The target is a DUF6894 domain-containing protein from an unclassified Sphingomonas.

Target sequence: MLFLLILSPVQDVGGSIPHTDEMERYFLYLNEPGSRIADDEGFLAVDLNDAIRVATAGAREIMAAEILSGKLCFATSIQILNGRGATMHTAWFKDLVLVTDR

Starting nanobody, numbered sequentially along the chain: QVQLQESGGGLVAAGGSLRLSCAASGNVYTIKMSGWYRQAPGKERELVASILVAPFIHYADSVKGRFTISRDNAKNTVYLAMASLKPEDTAVYYCAAATKASDGDSKLREEDVDYWGQGTQVTVSS

Folding the sequences together gives this model.
């Protein structure tokens, strides 16, 4: 487990900086109509916002590939879980693109 | 249909590195998962790594931390970067692709593979 470096100057009467630059492991589930695909390995990210950036990039890559085959499914989502199995965020594909008719 | 062509195999000393490439042609947009299998003489073919899209990736325990799978969508090419190679990595490496992900995980199961490459030999000398 990698930990983020934490600075806590007010509580450290000795002046020491709290350990450390840390990362957490996150897991993704790709939820499609009729299927659910797990990220077996998980990945390390510094925080939830970093994990959301990773999931968003994956979602947009999937949507780009779908468009090249003439499809786009907005029912798809990527769930982001922590190492304890708790859902931290759900990235809905429909929320990650702007569709215009102009 | 899809055709897969591997390249980048060869002879390398232990501790060395190689990068395998798998170029896909044909109806490439039907591919949902890609991966690498390997088969050593007298052994069963085994999954090395598979990718749906980063970070939906799987590695065999024996290669984790040493091998990296990646995909370049502009070139329709999947790569296997192999580092810290061992004599035990000696095998024919096969590119594999499927038009459907299997249930529940990022593993590309052999029974689900729709397309195979011809294989490329990797030999790691001790």
């Amino acid at each position: 487990m990698l930990f983020l470096l934490i600075l806590s100057p007010v509580q450290d009467v000795g002046g020491s900086i709290p350990h450390t630059d840390e990362m957490e492991r996150y897991f993704l589930y790709l939820n499609e109509p009729g299927s659910r695909i797990a990220d077996d390995e998980g990945f390390l990210a510094v925080d939830l916002n970093d994990a959301i950036r990773v999931a968003t990039a994956g979602a947009r890559e999937i949507m780009a590939a779908e468009i090249l085959s003439g499809k786009l499914c907005f029912a798809t989502s990527i769930q982001i879980l922590n190492g304890r199995g708790a859902t931290m965020h759900t990235a809905w594909f429909k929320d990650l693109v702007l569709v215009t008719d102009r | 249909q899809v055709q897969l062509q591997e390249s980048g195999g060869g002879l390398v000393a232990a501790g060395g590195s190689l990068r395998l490439s798998c170029a896909a042609s044909g109806n490439v947009y039907t591919i949902k998962m890609s991966g690498w299998y390997r088969q050593a003489p007298g052994k069963e073919r085994e999954l090395v790594a598979s990718i749906l899209v980063a970070p939906f990736i799987h590695y065999a325990d024996s290669v984790k931390g040493r091998f990296t799978i990646s995909r370049d969508n502009a070139k329709n090419t999947v790569y296997l970067a192999m580092a810290s190679l061992k004599p035990e990595d000696t095998a024919v490496y096969y590119c594999a692709a499927a038009t459907k992900a299997s249930d529940g995980d990022s593993k590309l199961r052999e029974e689900d593979v729709d397309y195979w490459g011809q294989g490329t030999q990797v030999t790691v000398s001790s």

All structures and binding effects described here are computed rather than measured.

The first variant carries His58→Tyr in the binder's CDR2, and predicted binding is essentially unchanged. Histidine hydrogen-bonds to target Asp40, whereas tyrosine finds no lasting partner. Elsewhere, binder Tyr29 gains a backbone hydrogen bond to target Ser69. The bond to Asp40 may be worth little, or its loss may be offset. The starting design remains the current lead.

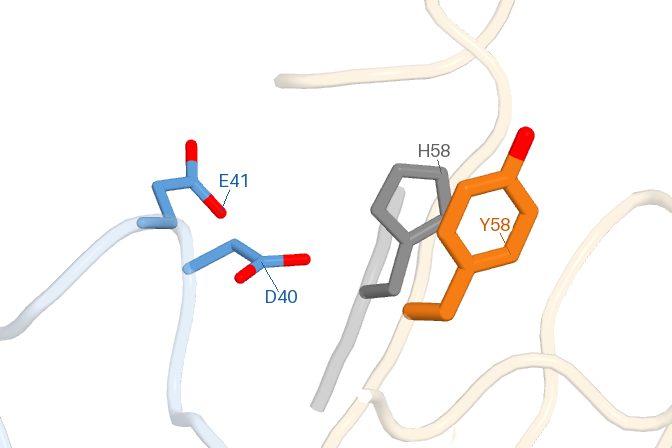
His58→Tyr beside target Asp40 and Glu41, with the old side chain gray, the new one orange and target residues blue. Only one of the repeated predictions is pictured each time, with dashes for its possible hydrogen bonds; the text counts only contacts that most of the models share.

Lys32→Arg, in CDR1, brings a large predicted gain. Lysine has no stable contact here, but arginine forms a salt bridge with target Glu32, probably helped by its longer reach and broad guanidinium group. Binder Leu52 also gains packing against target Ile62, and binder Tyr29 a backbone hydrogen bond to target Ser69. This variant becomes the current lead.

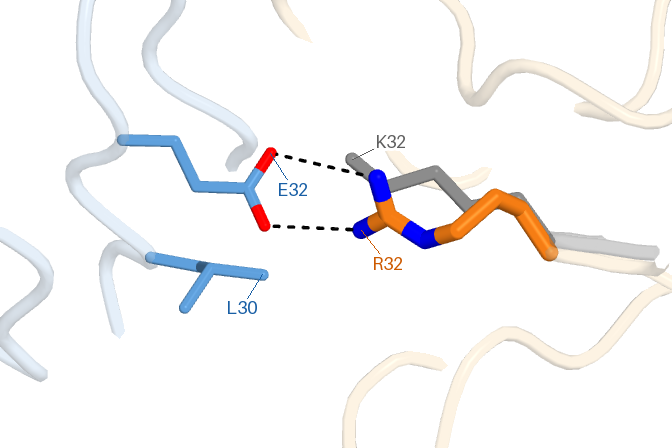
Lys32→Arg with target Leu30 and Glu32.

Pro55→Trp in CDR2, paired with Asp103→Glu in CDR3, comes out far behind in the prediction. Proline fits against target Leu28, Phe43 and Val54; the much larger tryptophan meets Val54 and Gly58 instead. Glu103 gives up aspartate's contact with target Ser35 and its hydrogen bond to the Arg36 backbone. Binder Leu52 and Phe56 also lose packing, although Ala101 gains some. Crowding of CDR2 is plausible, but the two mutations' effects cannot be separated.

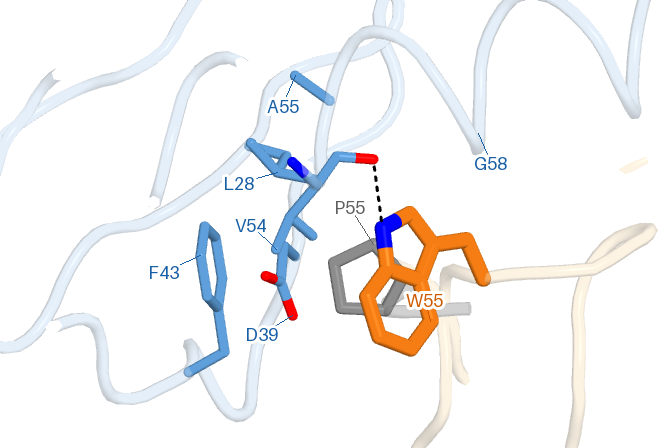
Pro55→Trp among target Leu28, Phe43, Val54 and Gly58.

With Arg32→Lys and the CDR2 mutation Phe56→Ile together, predicted binding is reduced. Phe56 lies against target Leu28, Tyr29, Leu30, Ile37, Ala38, Asp39 and Ile78, of which the smaller isoleucine keeps only Leu28 and Asp39. Lysine does bridge to target Glu32 this time. Since lysine has already fared much worse than arginine on its own, the loss cannot be assigned to isoleucine, despite its thinner packing.

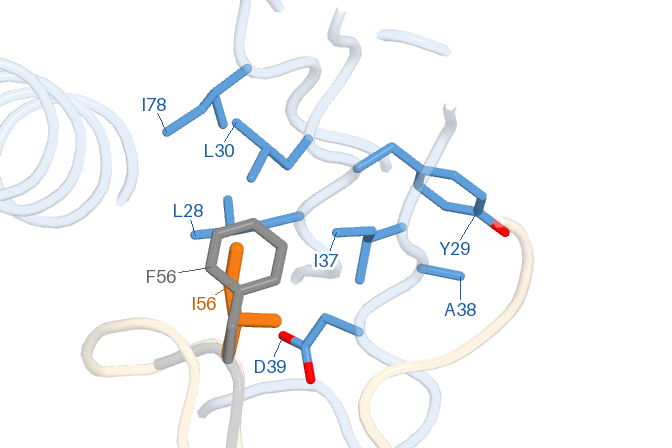
Phe56→Ile amid target Leu28, Tyr29, Leu30, Ile37, Asp39 and Ile78.

The modelled interface deteriorates sharply with Leu52→His in CDR2. Leucine touches target Leu30, Ile37 and Ile62, while histidine reaches only Ile37, and nearby binder residues Val53 and Pro55 lose contacts too. A flat, polar ring seems a poor match for this aliphatic patch.

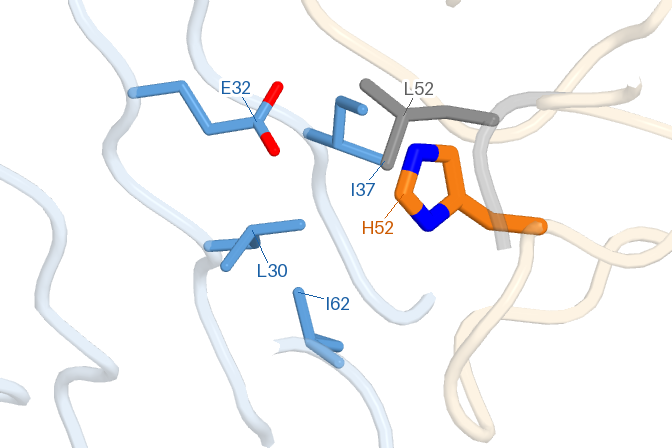
Leu52→His with target Leu30, Glu32, Ile37 and Ile62.

Arg32→Tyr makes the nanobody much less likely to bind, by the model. Tyrosine hydrogen-bonds to target Glu32 and leans on Ile37, but a neutral side chain cannot preserve the salt bridge. The bridge from binder Lys64 to target Glu41 also disappears. The new contacts apparently do not make up for the lost charge pairing.

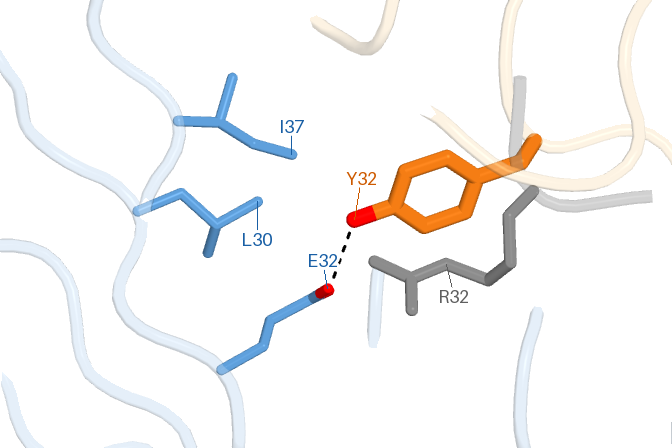
Arg32→Tyr near target Leu30, Glu32 and Ile37.

Pro55→Ser gives a predicted loss. Serine retains target Leu28 but lets go of Phe43 and Val54, and binder Leu52 slips away from target Leu30 and Ile62. Proline probably supplies both a compact nonpolar surface and a backbone restraint that positions its neighbours, which would also fit the tryptophan variant.

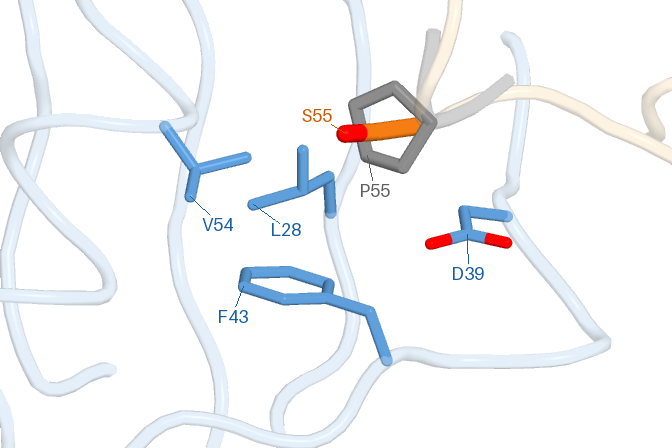
Pro55→Ser beside target Leu28, Asp39, Phe43 and Val54.

Predicted binding falls steeply with Arg32→Thr. Short and uncharged, threonine replaces the salt bridge to target Glu32 with no persistent contact. Binder Leu52 again loses target Leu30 and Ile62, and binder Asp103 loses target Ser35, suggesting that arginine also helps seat the surrounding loops.

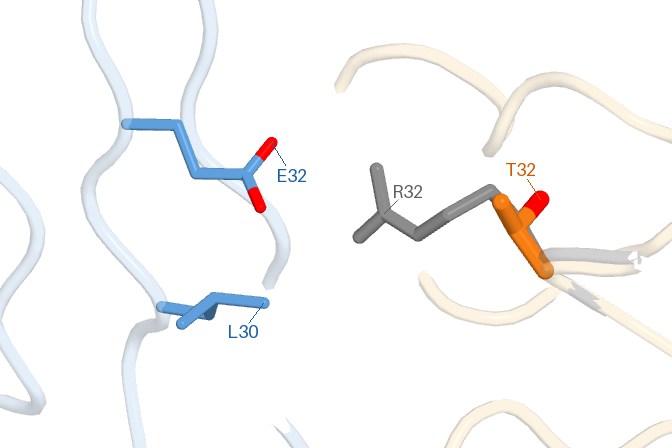
Arg32→Thr with target Leu30 and Glu32.

Phe56→Tyr produces a large predicted loss. The variant cannot be placed reliably on the target, so there are no new contacts to interpret. Phenylalanine sits in a largely hydrophobic site that includes target Leu28, Leu30 and Ile78, and one possibility is that the added hydroxyl finds neither room nor a hydrogen-bond partner there.

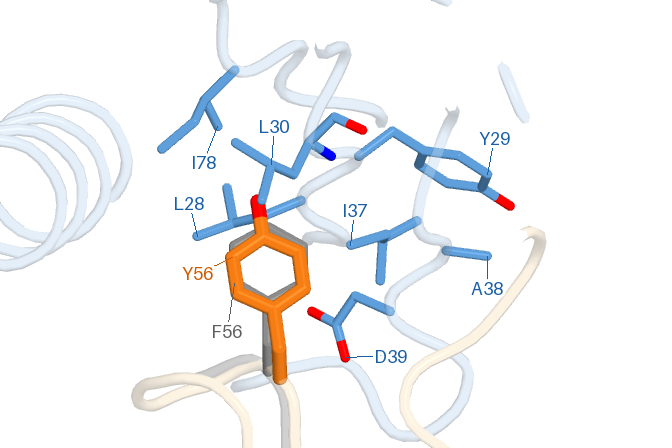
Phe56→Tyr with target Leu28, Tyr29, Leu30, Ile37, Asp39 and Ile78.

The Arg32→Pro variant falls far behind the current lead in the prediction, and its position on the target is uncertain. Proline cannot make arginine's salt bridge to target Glu32 and may also distort CDR1, though this reasoning rests on chemistry alone.

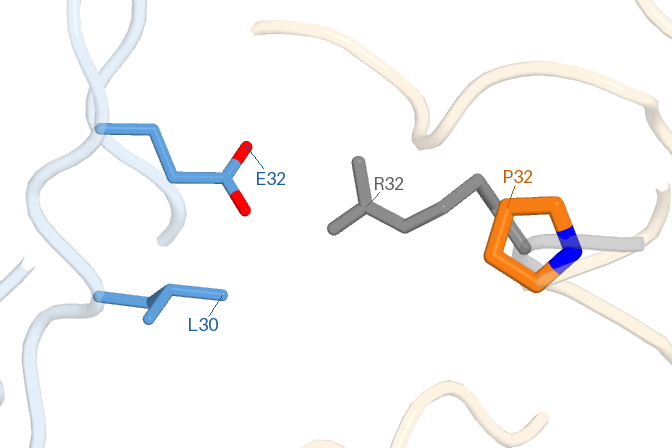
Arg32→Pro laid onto the earlier design's pose, near target Leu30 and Glu32.

Combining Thr30→Ile in CDR1 with Val53→Ala in CDR2 greatly reduces predicted binding. Thr30 only grazes target Ser69, and isoleucine makes no regular contact. Val53 rests against target Glu61 and Ile62, whereas alanine keeps only Ile62. Binder Ala54 gains a backbone hydrogen bond to target Glu61, but binder Pro55 and Phe56 lose some packing. The contacts point toward the smaller residue at 53, without isolating it as the cause.

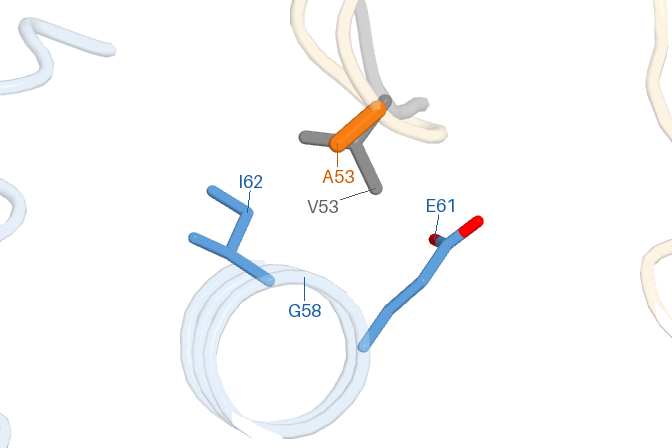
Val53→Ala facing target Gly58, Glu61 and Ile62.

With Ala101→Trp in CDR3, the design is far less likely to bind, by the model. Alanine just brushes target Ile37, while tryptophan presses against both Ile37 and Glu32. These added contacts do not explain the result, and they show that more contact need not mean a better prediction.

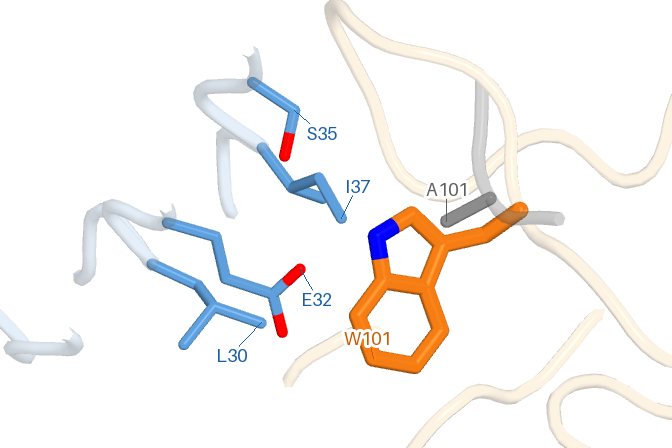
Ala101→Trp near target Leu30, Glu32, Ser35 and Ile37.

Binder mutations Tyr29→Phe in CDR1 and His58→Thr together come out behind in the prediction. Phenylalanine preserves the packing against target Leu68 and the backbone hydrogen bond to Ser69, and threonine, like histidine, bonds to target Asp40. Binder Ser106 loses a hydrogen bond to the backbone of target Ala38, but the contacts at the mutated positions offer no explanation.

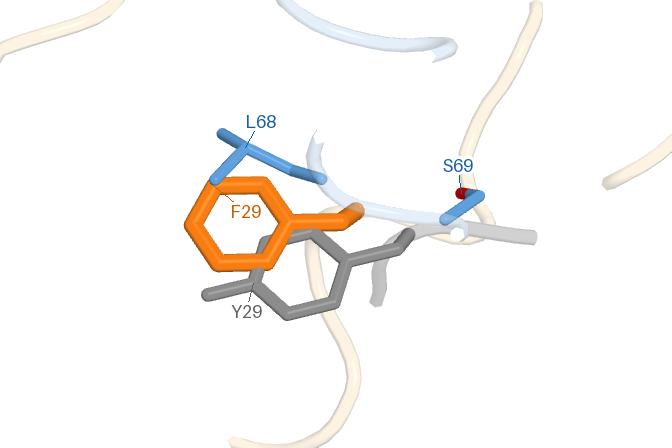
Binder Tyr29→Phe beside target Leu68 and Ser69.

Ile57→His, in CDR2, lowers predicted binding. Isoleucine lies at the fringe of target Asp40 and Glu41, and histidine only skims Glu41. Binder Leu52 loses its contact with target Ile62, so the effect may be indirect, through the shape of the loop.

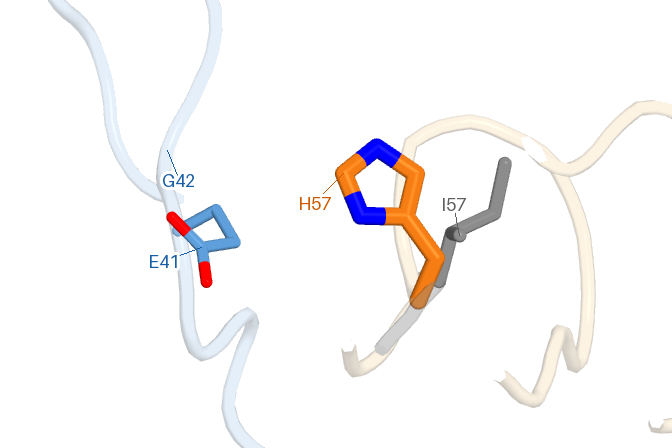
Ile57→His near target Glu41 and Gly42.

The modelled interface improves with Tyr59→His in CDR2. Tyrosine scarcely meets target Glu41 in the current lead, whereas histidine packs against it and forms both backbone and side-chain hydrogen bonds. The smaller polar ring appears to suit this acidic loop well enough to outweigh the loss of binder Lys64's salt bridge to the same glutamate. His59 joins Arg32 in the current lead.

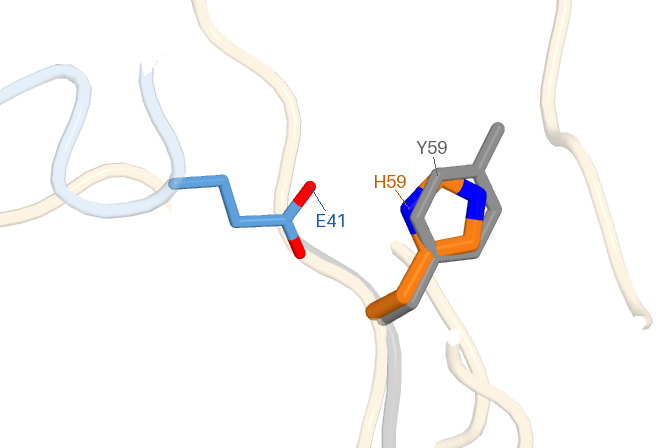
Tyr59→His with target Glu41.

Val53→Tyr causes a large predicted loss. Valine fits against Gly58, Glu61 and Ile62 on a target helix; tyrosine trades Gly58 for Ala65. Meanwhile, binder Leu52 loses target Leu30 and Ile62, and binder Phe56 loses target Ile37. The bulky ring may prop CDR2 away from the hydrophobic surface.

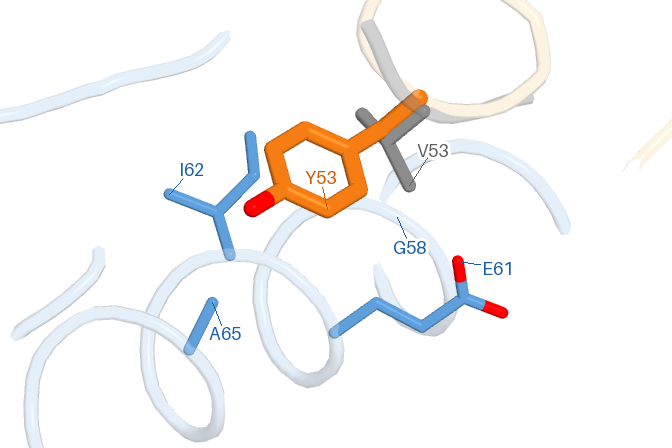
Val53→Tyr against target Gly58, Glu61, Ile62 and Ala65.

Asp103→Gly and Ser106→Thr, both in CDR3, come out ahead in the prediction and are carried forward. Glycine drops aspartate's contacts with target Ser35 and Arg36. Threonine gives up serine's hydrogen bonds to target Ala38 and only lightly touches that strand. Binder Gly104 loses its backbone bond to target Arg36, and binder Phe56 its packing against target Ile37 and Ala38. Contacts therefore do not account for the gain. Removing a negative charge near an acidic target might help, but neither mutation is tested alone.

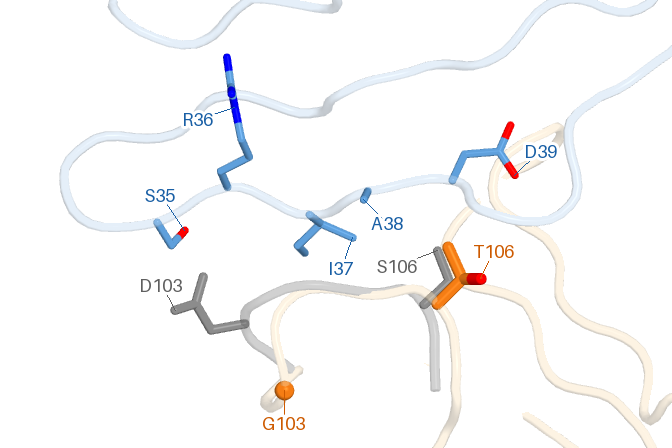
Ser106→Thr and Asp103→Gly alongside target Ser35 through Asp39.

The best design overall combines Lys32→Arg, Tyr59→His, Asp103→Gly and Ser106→Thr. It is far ahead of the starting nanobody in the prediction, and its interface is modelled with confidence.

Final sequence: QVQLQESGGGLVAAGGSLRLSCAASGNVYTIRMSGWYRQAPGKERELVASILVAPFIHHADSVKGRFTISRDNAKNTVYLAMASLKPEDTAVYYCAAATKASGGDTKLREEDVDYWGQGTQVTVSS

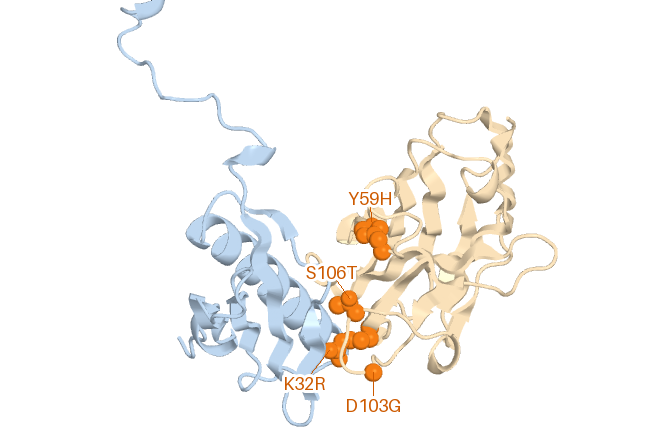
The whole final complex, with the target pale blue, the binder pale orange and side chains that differ from the start as orange spheres.

Against this target, the predictions favor a closely fitted hydrophobic CDR2. Binder Leu52 covers target Leu30, Val53 meets the helix around target Ile62, and Pro55 lies against target Leu28, Phe43 and Val54. Binder Phe56 occupies the site lined by target Leu28, Leu30 and Ile78. More polar replacements at 52, 55 and 56 are best avoided, as is a large ring at 53. Alanine at 53, tryptophan at 55 and isoleucine at 56 appear only in losing pairs, so the case against them is weaker.

Around that core, the predictions favor partners for the target's glutamates: above all arginine at binder position 32 for Glu32, where lysine, tyrosine, threonine and proline all fall short, and then histidine at 59 for Glu41. Binder framework residues Arg71 and Asn73 engage target Glu61, and binder Tyr29 rests on target Leu68 and Ser69, though their individual importance is untested. In CDR3, the model prefers Gly103 with Thr106, retains the backbone bond from Gly104 to target Ala38, and strongly favors a small alanine over tryptophan at 101.